Student: The target is a putative bacterial transposase, with this sequence: MEFDSNAHSVFLLNYHLILVVKYRRKVFDDTISERAKEIFSRIAPNYNISLQEWGHDEDHVHILFSAHPKTAISKFINAYKSASSRLLKKEYPSIREKLWKEQFWSQSFCLLTTGGAPLEIVKEYIQTQGQR

The binder is a nanobody, starting from: EVQLVESGGGLVQPGRSLTLSCAASGFISSISIMGWYRQAPGKQRELVAAIISPITNYADSVKGRFTISRDNAKNSIYLQMNSLRPEDTALYYCARVQMTPEDKWRAYWGQGTQVTVSS

Structure prediction before any mutation:
Amino acid sequence: MEFDSNAHSVFLLNYHLILVVKYRRKVFDDTISERAKEIFSRIAPNYNISLQEWGHDEDHVHILFSAHPKTAISKFINAYKSASSRLLKKEYPSIREKLWKEQFWSQSFCLLTTGGAPLEIVKEYIQTQGQR
Amino acid sequence: EVQLVESGGGLVQPGRSLTLSCAASGFISSISIMGWYRQAPGKQRELVAAIISPITNYADSVKGRFTISRDNAKNSIYLQMNSLRPEDTALYYCARVQMTPEDKWRAYWGQGTQVTVSS
């Protein structure tokens, strides 16, 4: 019995998130990754999301974050993908040379919680249809 | 396709240790999460531990007792299980979630290895 006597929820869930550049294009270096992390940290509090760990390779980021159980994680991921794609392409023009048709993020992402089975989270989001 | 083969299960007394191994073969993506799941009779399958190096996740019930590790050269993961309890008795499955060339995420499962903890 570790529950707080307050009416507010005080427990958070931890999530593993992998975002991959479309077609595995190699856009990330340490500088671009750090900027992507800063954008994440700026947007995340609006969704009650707190960044815990950040890592990258040339073509993806892997992220550990915490969120309340009721957090609209899909909305956050969409907002982050949109903002980061726009800002990174603007601030680092060389990224555009590496992308296919200027598409930054893959539509699919991997999201795993500590309390669940591994899920292929195939989001059939139409997030790019109006923004192509 | 990906094949996953677990080994290392067995019958042990409470308080003892076991190490599970899982080797992956076939088409192996460089972006993957691997993990261990378990299912006791009459219960739902649950996550035990997952790894995308160096980040790991553990179920609360095993934190401090179990350690997941990965050897990329062997395409293998391991689960070191210490201080085993009867409630750890289950069929343990290796799982791999990886991105396919078609920009999709797929999950693959091994057939499982039995761990029985009983006095």

Where does it sit?

Tutor: On a face of target strands bearing His16, Ile18, Val20, His62 and Leu64, bordered by loop residues such as Arg24 and Ser108. Numbering is sequential along each chain, with no antibody scheme. All structures and binding effects here are computed rather than measured.

Student: Take the first nanobody candidate. True or false: with p.Ile55Thr, p.Asp103Tyr and p.Arg106Ala, predicted binding falls below that of the start.

Tutor: True, it is predicted to bind less well. In CDR2, Thr55 keeps target Glu53 but loses His16 and Leu64. In CDR3, Tyr103 rests against target Tyr23 and Arg24, giving up aspartate's hydrogen bonds to Ser106 and Ser108. Either loss could matter.

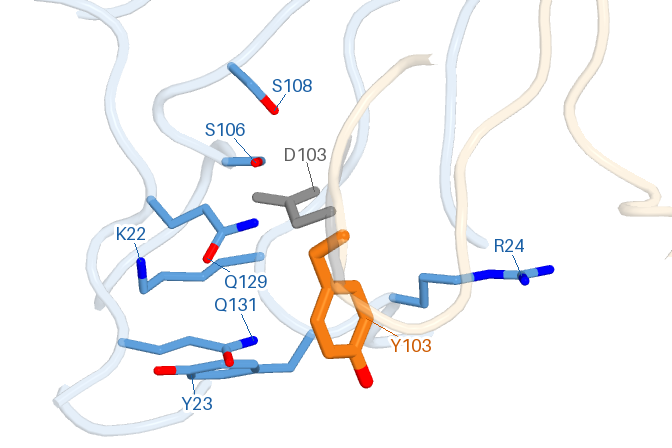
Here p.Asp103Tyr is shown near target Tyr23, Arg24, Ser106 and Ser108, with the old side chain gray, the new orange and target residues blue. Dashes in these pictures mark polar contacts in a single prediction; only those that persist from model to model count as bonds in the text.

Student: How would you characterise the impact of p.Ile55Ser and p.Lys104Pro on the bound state?

Tutor: The modelled complex is greatly destabilised, with no reliable placement of the binder. Its Ile55 lay against target His16, Glu53 and Leu64, while its Lys104 only grazed target Ser108. Serine may remove useful packing, or proline may distort CDR3.

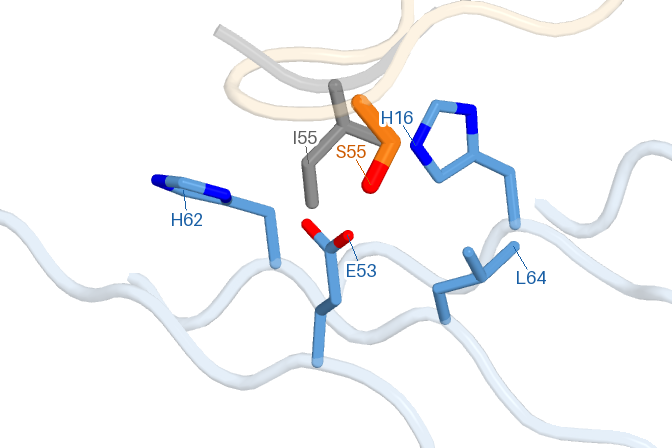
The p.Ile55Ser variant is laid onto the earlier design's pose, beside target His16, Glu53 and Leu64.

Student: Are p.Ile31Ser and p.Lys104Asn favourable or unfavourable for binding?

Tutor: Unfavourable, by prediction. In CDR1, Ile31 nestles among target Ile18, Val20, Arg24 and His60; serine reaches only His60 and may be too polar for this spot. Binder position 104 stays peripheral.

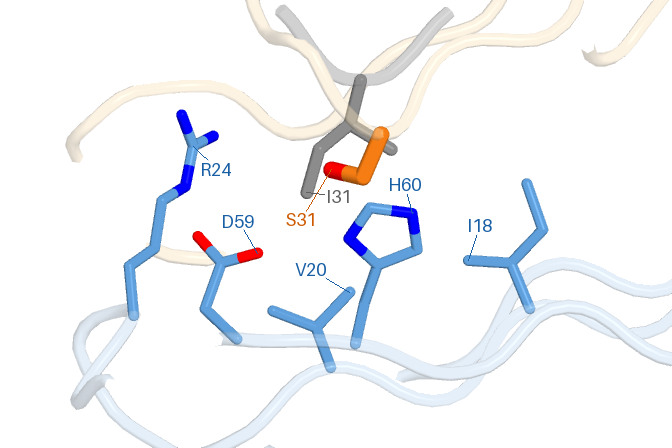
A close-up shows p.Ile31Ser with target Ile18, Val20, Arg24 and His60.

Student: Predict the consequence of p.Ser29Arg and p.Asp103Glu for target engagement.

Tutor: Probably weaker engagement. Where the binder's Ser29 brushed target Arg24, arginine brings like charges together. Glutamate keeps the charge at binder position 103 yet loses the hydrogen bonds to target Ser106 and Ser108, suggesting that length matters there.

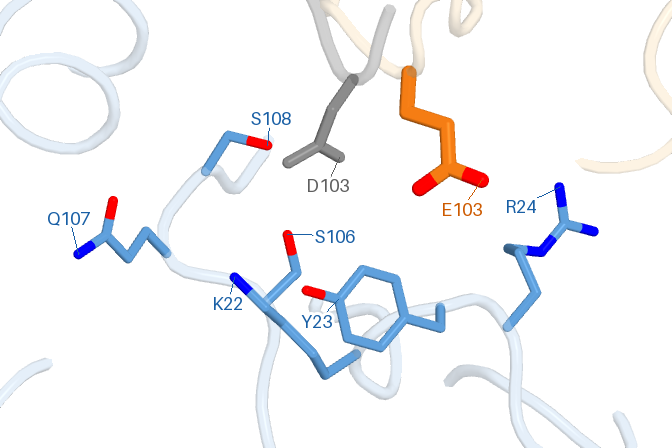
Target Lys22, Arg24, Ser106 and Ser108 are drawn around p.Asp103Glu.

Student: True or false: with p.Ile31Gln, p.Ile55Tyr and p.Tyr58Asn, the nanobody is no longer expected to bind as well.

Tutor: True, predicted binding is far poorer. Both isoleucines lay against the target strands, whereas binder Tyr58 had no lasting contact. No trustworthy pose emerges, so the contacts cannot identify the cause.

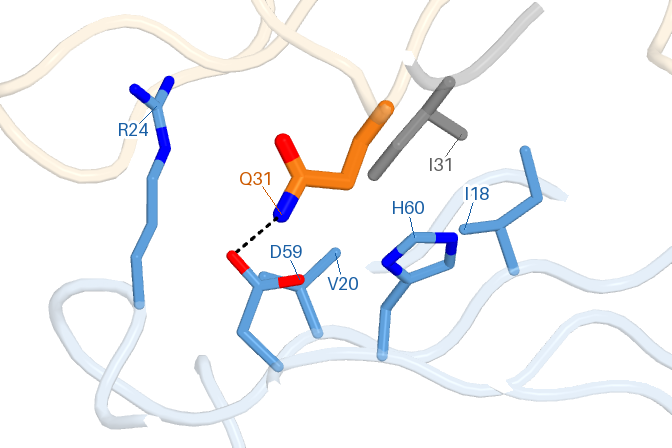
The substitution p.Ile31Gln appears with target Ile18, Val20 and His60.

Student: What do p.Met99Phe and p.Trp105Asn do to the bound state?

Tutor: It is predicted to be severely destabilised, and its geometry is uncertain. Binder Met99 touched target Val20, and binder Trp105 covered target Ile18, Ser108, Phe109 and Cys110. Small, polar asparagine plausibly cannot replace that broad ring, though phenylalanine may contribute.

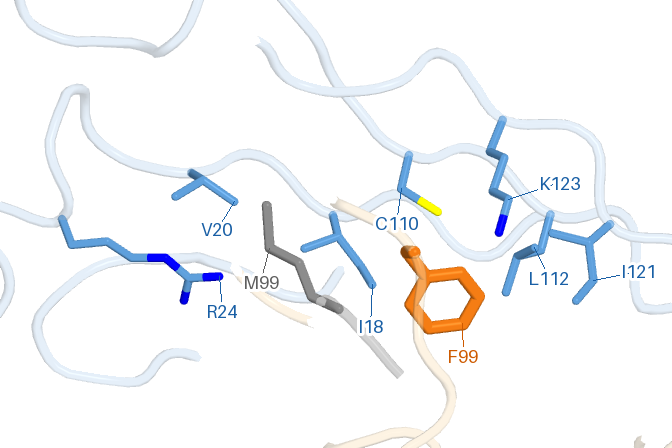
This view shows p.Met99Phe with target Ile18, Val20 and Arg24.

Student: State whether p.Ile55Tyr with p.Lys104Asp is favourable or unfavourable.

Tutor: Neither; the prediction looks neutral, so the start remains the best design so far. The pose shifts, and the tyrosine meets target His16 and His62, leaving Glu53 and Leu64. Binder Asp103 gains contacts with target Lys22 and Tyr23, perhaps offsetting packing lost elsewhere.

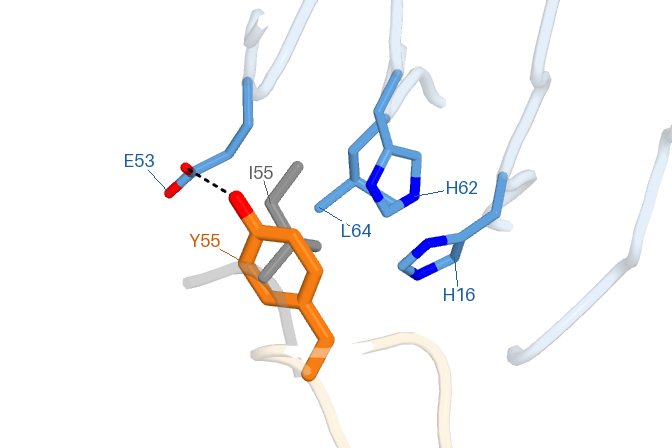
Target His16, Glu53, His62 and Leu64 surround p.Ile55Tyr.

Student: What would you predict for engagement with p.Ile52Asp, p.Met99Leu and p.Glu102Asp?

Tutor: Probably stronger engagement, and all three carry forward. Binder Ile52 simply leaned on target His16, Ile18 and His62; aspartate hydrogen-bonds to both histidines, whose rings can donate to a carboxylate. That is the likeliest explanation, though it is not isolated. Binder Leu99 still meets target Val20, and binder position 102 still has no steady partner.

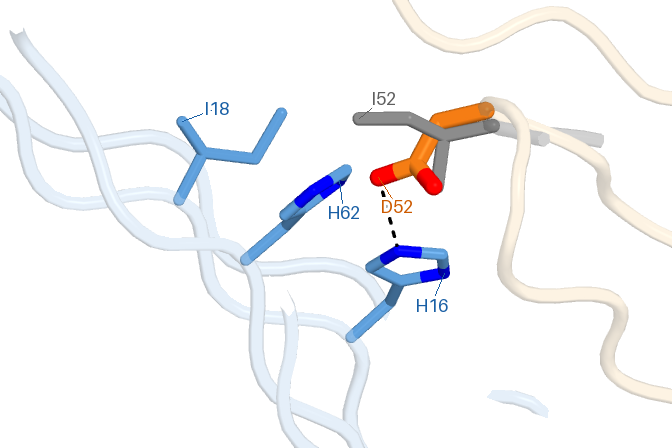
A close-up shows p.Ile52Asp beside target His16, Ile18 and His62.

Student: True or false: adding p.Asp52Leu, p.Pro54Ser and p.Lys104Glu leaves predicted binding below the best design so far.

Tutor: True, it is expected to bind far less well. Leucine touches target Ile18 and His62, but its side chain cannot hydrogen-bond to the histidines. Binder Ser54 also loses proline's contact with target His62. Both changes plausibly loosen the same patch.

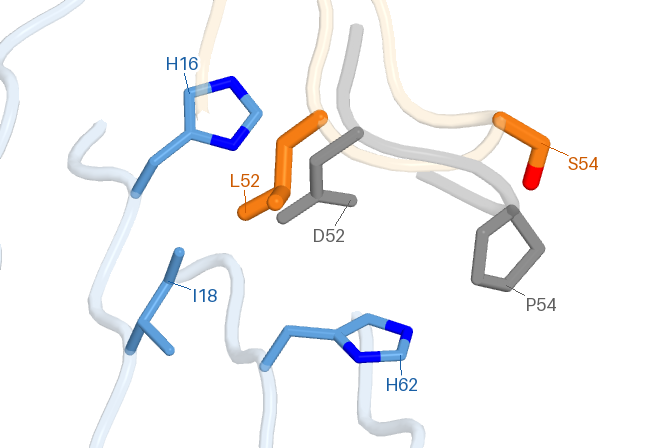
Both p.Asp52Leu and p.Pro54Ser appear with target His16, Ile18 and His62.

Student: How does the bound state respond to p.Ile31Trp and p.Pro54Leu?

Tutor: It is strongly destabilised in the model. Tryptophan keeps target Val20, Arg24 and His60 but loses Ile18, and binder Ser30 loses its hydrogen bond to target Arg24. The ring may be too bulky. Leucine extends from target His62 to Gly55 and His56, though its own effect is unclear.

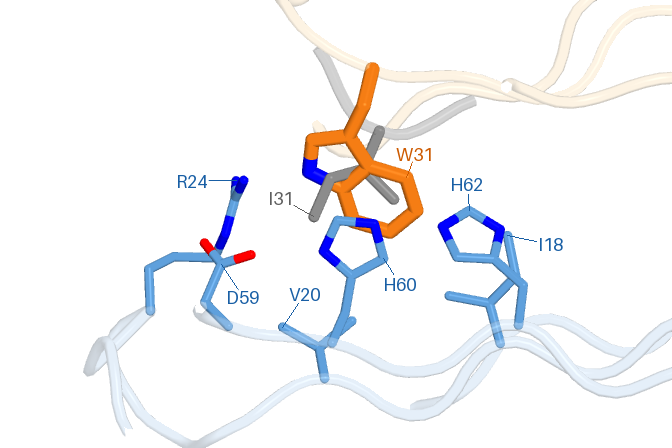
Target Ile18, Val20, Arg24 and His60 frame p.Ile31Trp.

Student: Is p.Ile31Val with p.Pro54Lys favourable or unfavourable?

Tutor: Favourable, as computed, and both are kept. Where proline touched only target His62, lysine also reaches Gly55, hydrogen-bonds to the His56 backbone and forms a salt bridge with Asp57. Valine retains only target His60, so the charge pairing seems the likelier source of the gain, though the substitutions come together.

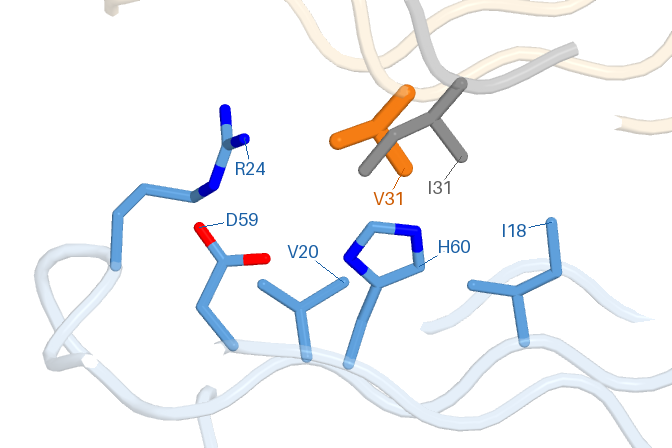
This view shows p.Ile31Val with target Ile18, Val20, Arg24 and His60.

Student: Predict how p.Ala50Thr, p.Ile55Val and p.Ala59Leu affect engagement.

Tutor: Probably no change, and none is kept. Both alanines were marginal; threonine now hydrogen-bonds to target His16 and leucine rests on target Gly115. However, valine loses target Ile63 and Leu64, and binder Asn57 loses packing against target Thr114. Gains and losses may cancel.

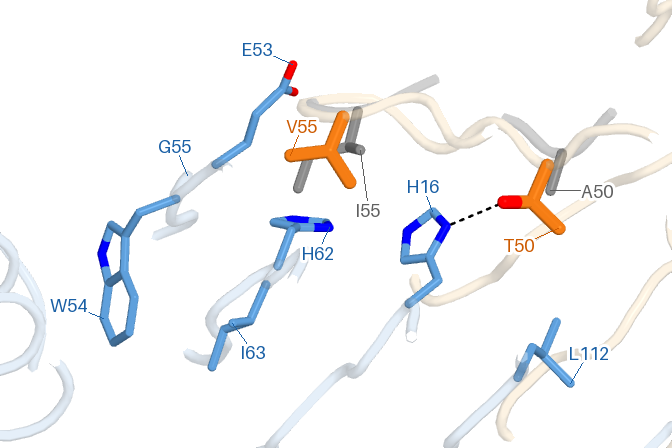
Both p.Ile55Val and p.Ala50Thr are drawn with target His16, Glu53, His62 and Ile63.

Student: True or false: p.Ile55Ser and p.Ala107Pro reduce predicted binding.

Tutor: True, the modelled binding is weaker. Binder Ile55 fitted against target His16, Glu53, His62, Ile63 and Leu64, a patch serine only skims. Proline gains a contact with target Ile121, and binder Tyr37 and Val97 reach target Leu119, apparently without making up the difference.

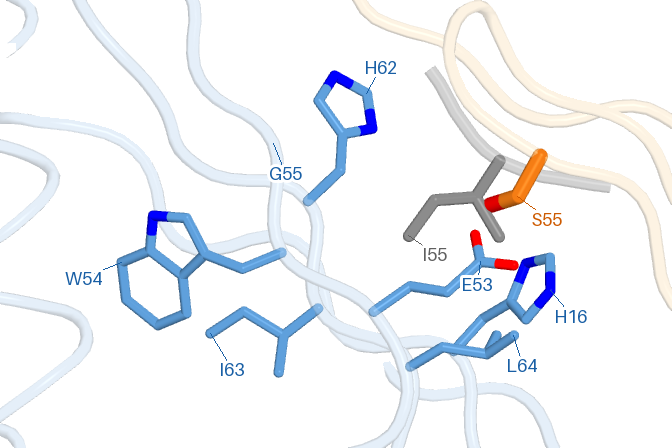
A close-up shows p.Ile55Ser among target His16, Glu53, His62, Ile63 and Leu64.

Student: How would you characterise the bound state with p.Ile55Arg, p.Lys104His and p.Trp105Ile?

Tutor: Greatly destabilised, according to the prediction. Arginine forms a salt bridge with target Glu53 and a hydrogen bond to the Trp54 backbone, but abandons His16, His62 and Ile63. Binder Ile105 misses target Ile18, which tryptophan reached, and the pose shifts. The lost packing may outweigh the new polar contacts.

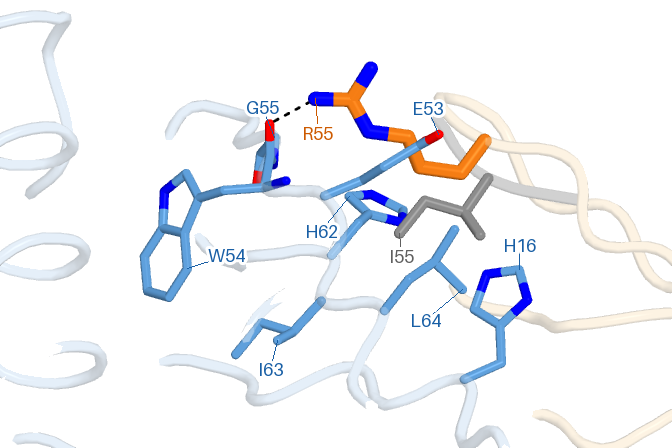
Target His16, Glu53, Trp54 and Leu64 are shown around p.Ile55Arg.

Student: Would p.Val31Tyr and p.Ile33Leu be favourable or unfavourable?

Tutor: Unfavourable in the model. Beyond valine's contact with target His60, tyrosine reaches Arg24 and hydrogen-bonds to Asp59. Leucine keeps isoleucine's target partners, His16, Ile18 and Leu112. These local contacts do not explain the decline, although binder Asn57 does lose its hold on target Thr114.

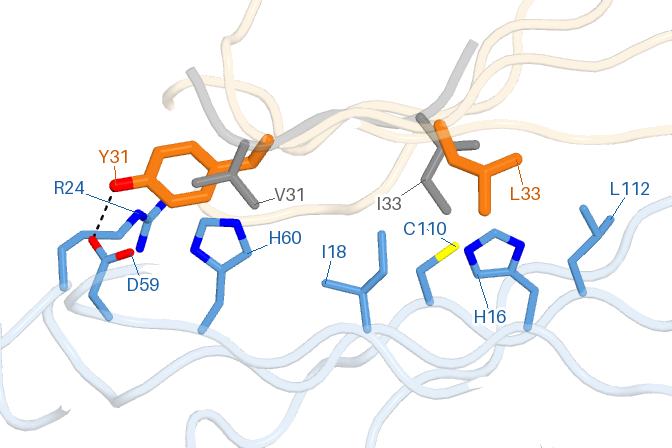
Both p.Ile33Leu and p.Val31Tyr appear with target Ile18, Arg24, Asp59, His60 and Leu112.

Student: What consequence for engagement do you expect from p.Val31Ile, p.Asp52Leu and p.Asn57Thr?

Tutor: Probably weaker engagement. Isoleucine regains target Ile18, Val20 and Arg24, and threonine hydrogen-bonds to target His16 instead of Thr114. Leucine again forfeits aspartate's hydrogen bonds, and in the shifted pose binder Lys54 loses target Gly55, His56 and His62. Both candidates with leucine at binder position 52 fare worse, which supports a preference for aspartate.

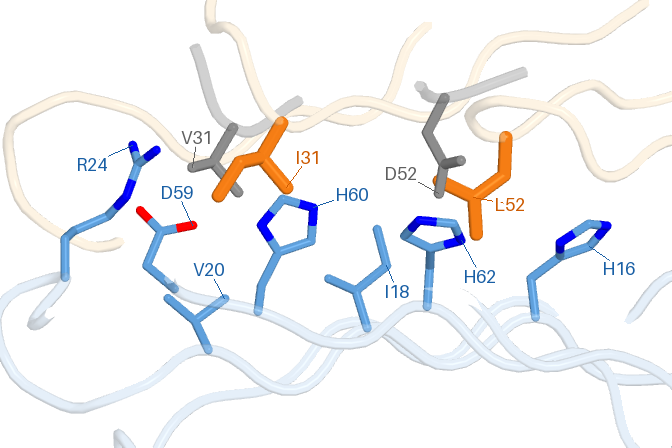
This view shows p.Val31Ile and p.Asp52Leu with target His16, Ile18, His60 and His62.

Student: True or false: with p.Ile55Val, p.Thr56Asn and p.Asp103Lys, predicted binding no longer matches the best design so far.

Tutor: True, it is predicted to be weaker. Lysine loses the hydrogen bonds to target Ser106 and Ser108, valine loses target Ile63 and Leu64, and binder position 56 stays marginal. Since valine appeared in a neutral candidate, the charge reversal is the stronger suspect.

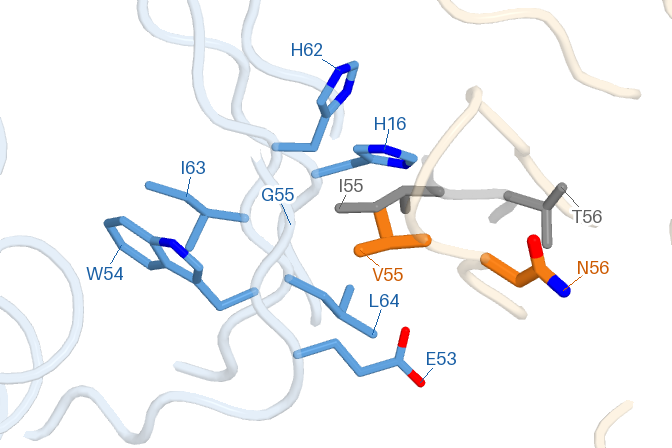
Target His16, Glu53, Ile63 and Leu64 accompany p.Ile55Val and p.Thr56Asn.

Student: What is the impact of p.Asn57Ser and p.Val97His on the bound state?

Tutor: It is predicted to be stabilised, and both are kept. Serine stays against target Leu64 and trades asparagine's hydrogen bond with Thr114 for one with His16. Binder His97 keeps valine's contact with target Cys110 and adds Leu112, while framework Leu47 gains target Leu112 and Thr113. Either substitution, or both, could be responsible.

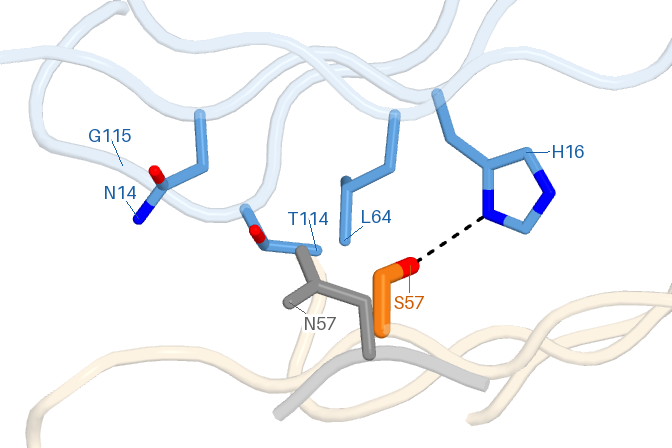
A close-up shows p.Asn57Ser with target His16, Leu64 and Thr114.

Student: Which design is best overall?

Tutor: That last candidate, which is predicted to bind far better than the start and has a confidently modelled interface. It carries p.Ile31Val, p.Ile52Asp, p.Pro54Lys, p.Asn57Ser, p.Val97His, p.Met99Leu and p.Glu102Asp.

Its sequence is: EVQLVESGGGLVQPGRSLTLSCAASGFISSVSIMGWYRQAPGKQRELVAAIDSKITSYADSVKGRFTISRDNAKNSIYLQMNSLRPEDTALYYCARHQLTPDDKWRAYWGQGTQVTVSS

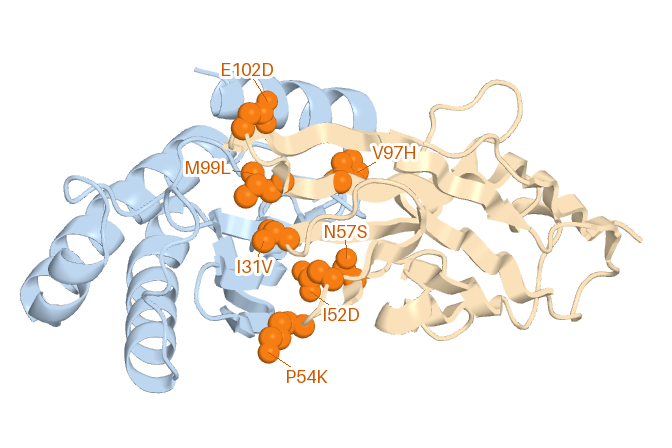
The whole final complex is shown with the target pale blue, the binder pale orange and side chains that differ from the start as orange spheres.

Student: So what does this target want from a binder?

Tutor: The predictions favour a CDR2 that combines polar pairing with packing. Binder Asp52 hydrogen-bonds to target His16 and His62, and binder Ser57 also engages that His16. A positive Lys54 pairs with target Asp57, while the binder's hydrophobic Ile55 covers the patch around target Ile63 and Leu64.

In CDR3, they favour a short, acidic Asp103 facing target Lys22, Ser106 and Ser108, and the binder's broad Trp105 over target Ile18, Phe109 and Cys110. Binder His97 and Leu99 add packing nearby. In CDR1, a modest aliphatic side chain at position 31 suits the area by target His60.

They disfavour candidates with polar or bulky aromatic residues at binder position 31, leucine at 52, small polar residues or arginine at 55, replacements for Asp103 or Trp105, or arginine at 29 beside target Arg24. Because every candidate combines substitutions, each single-position preference remains an inference.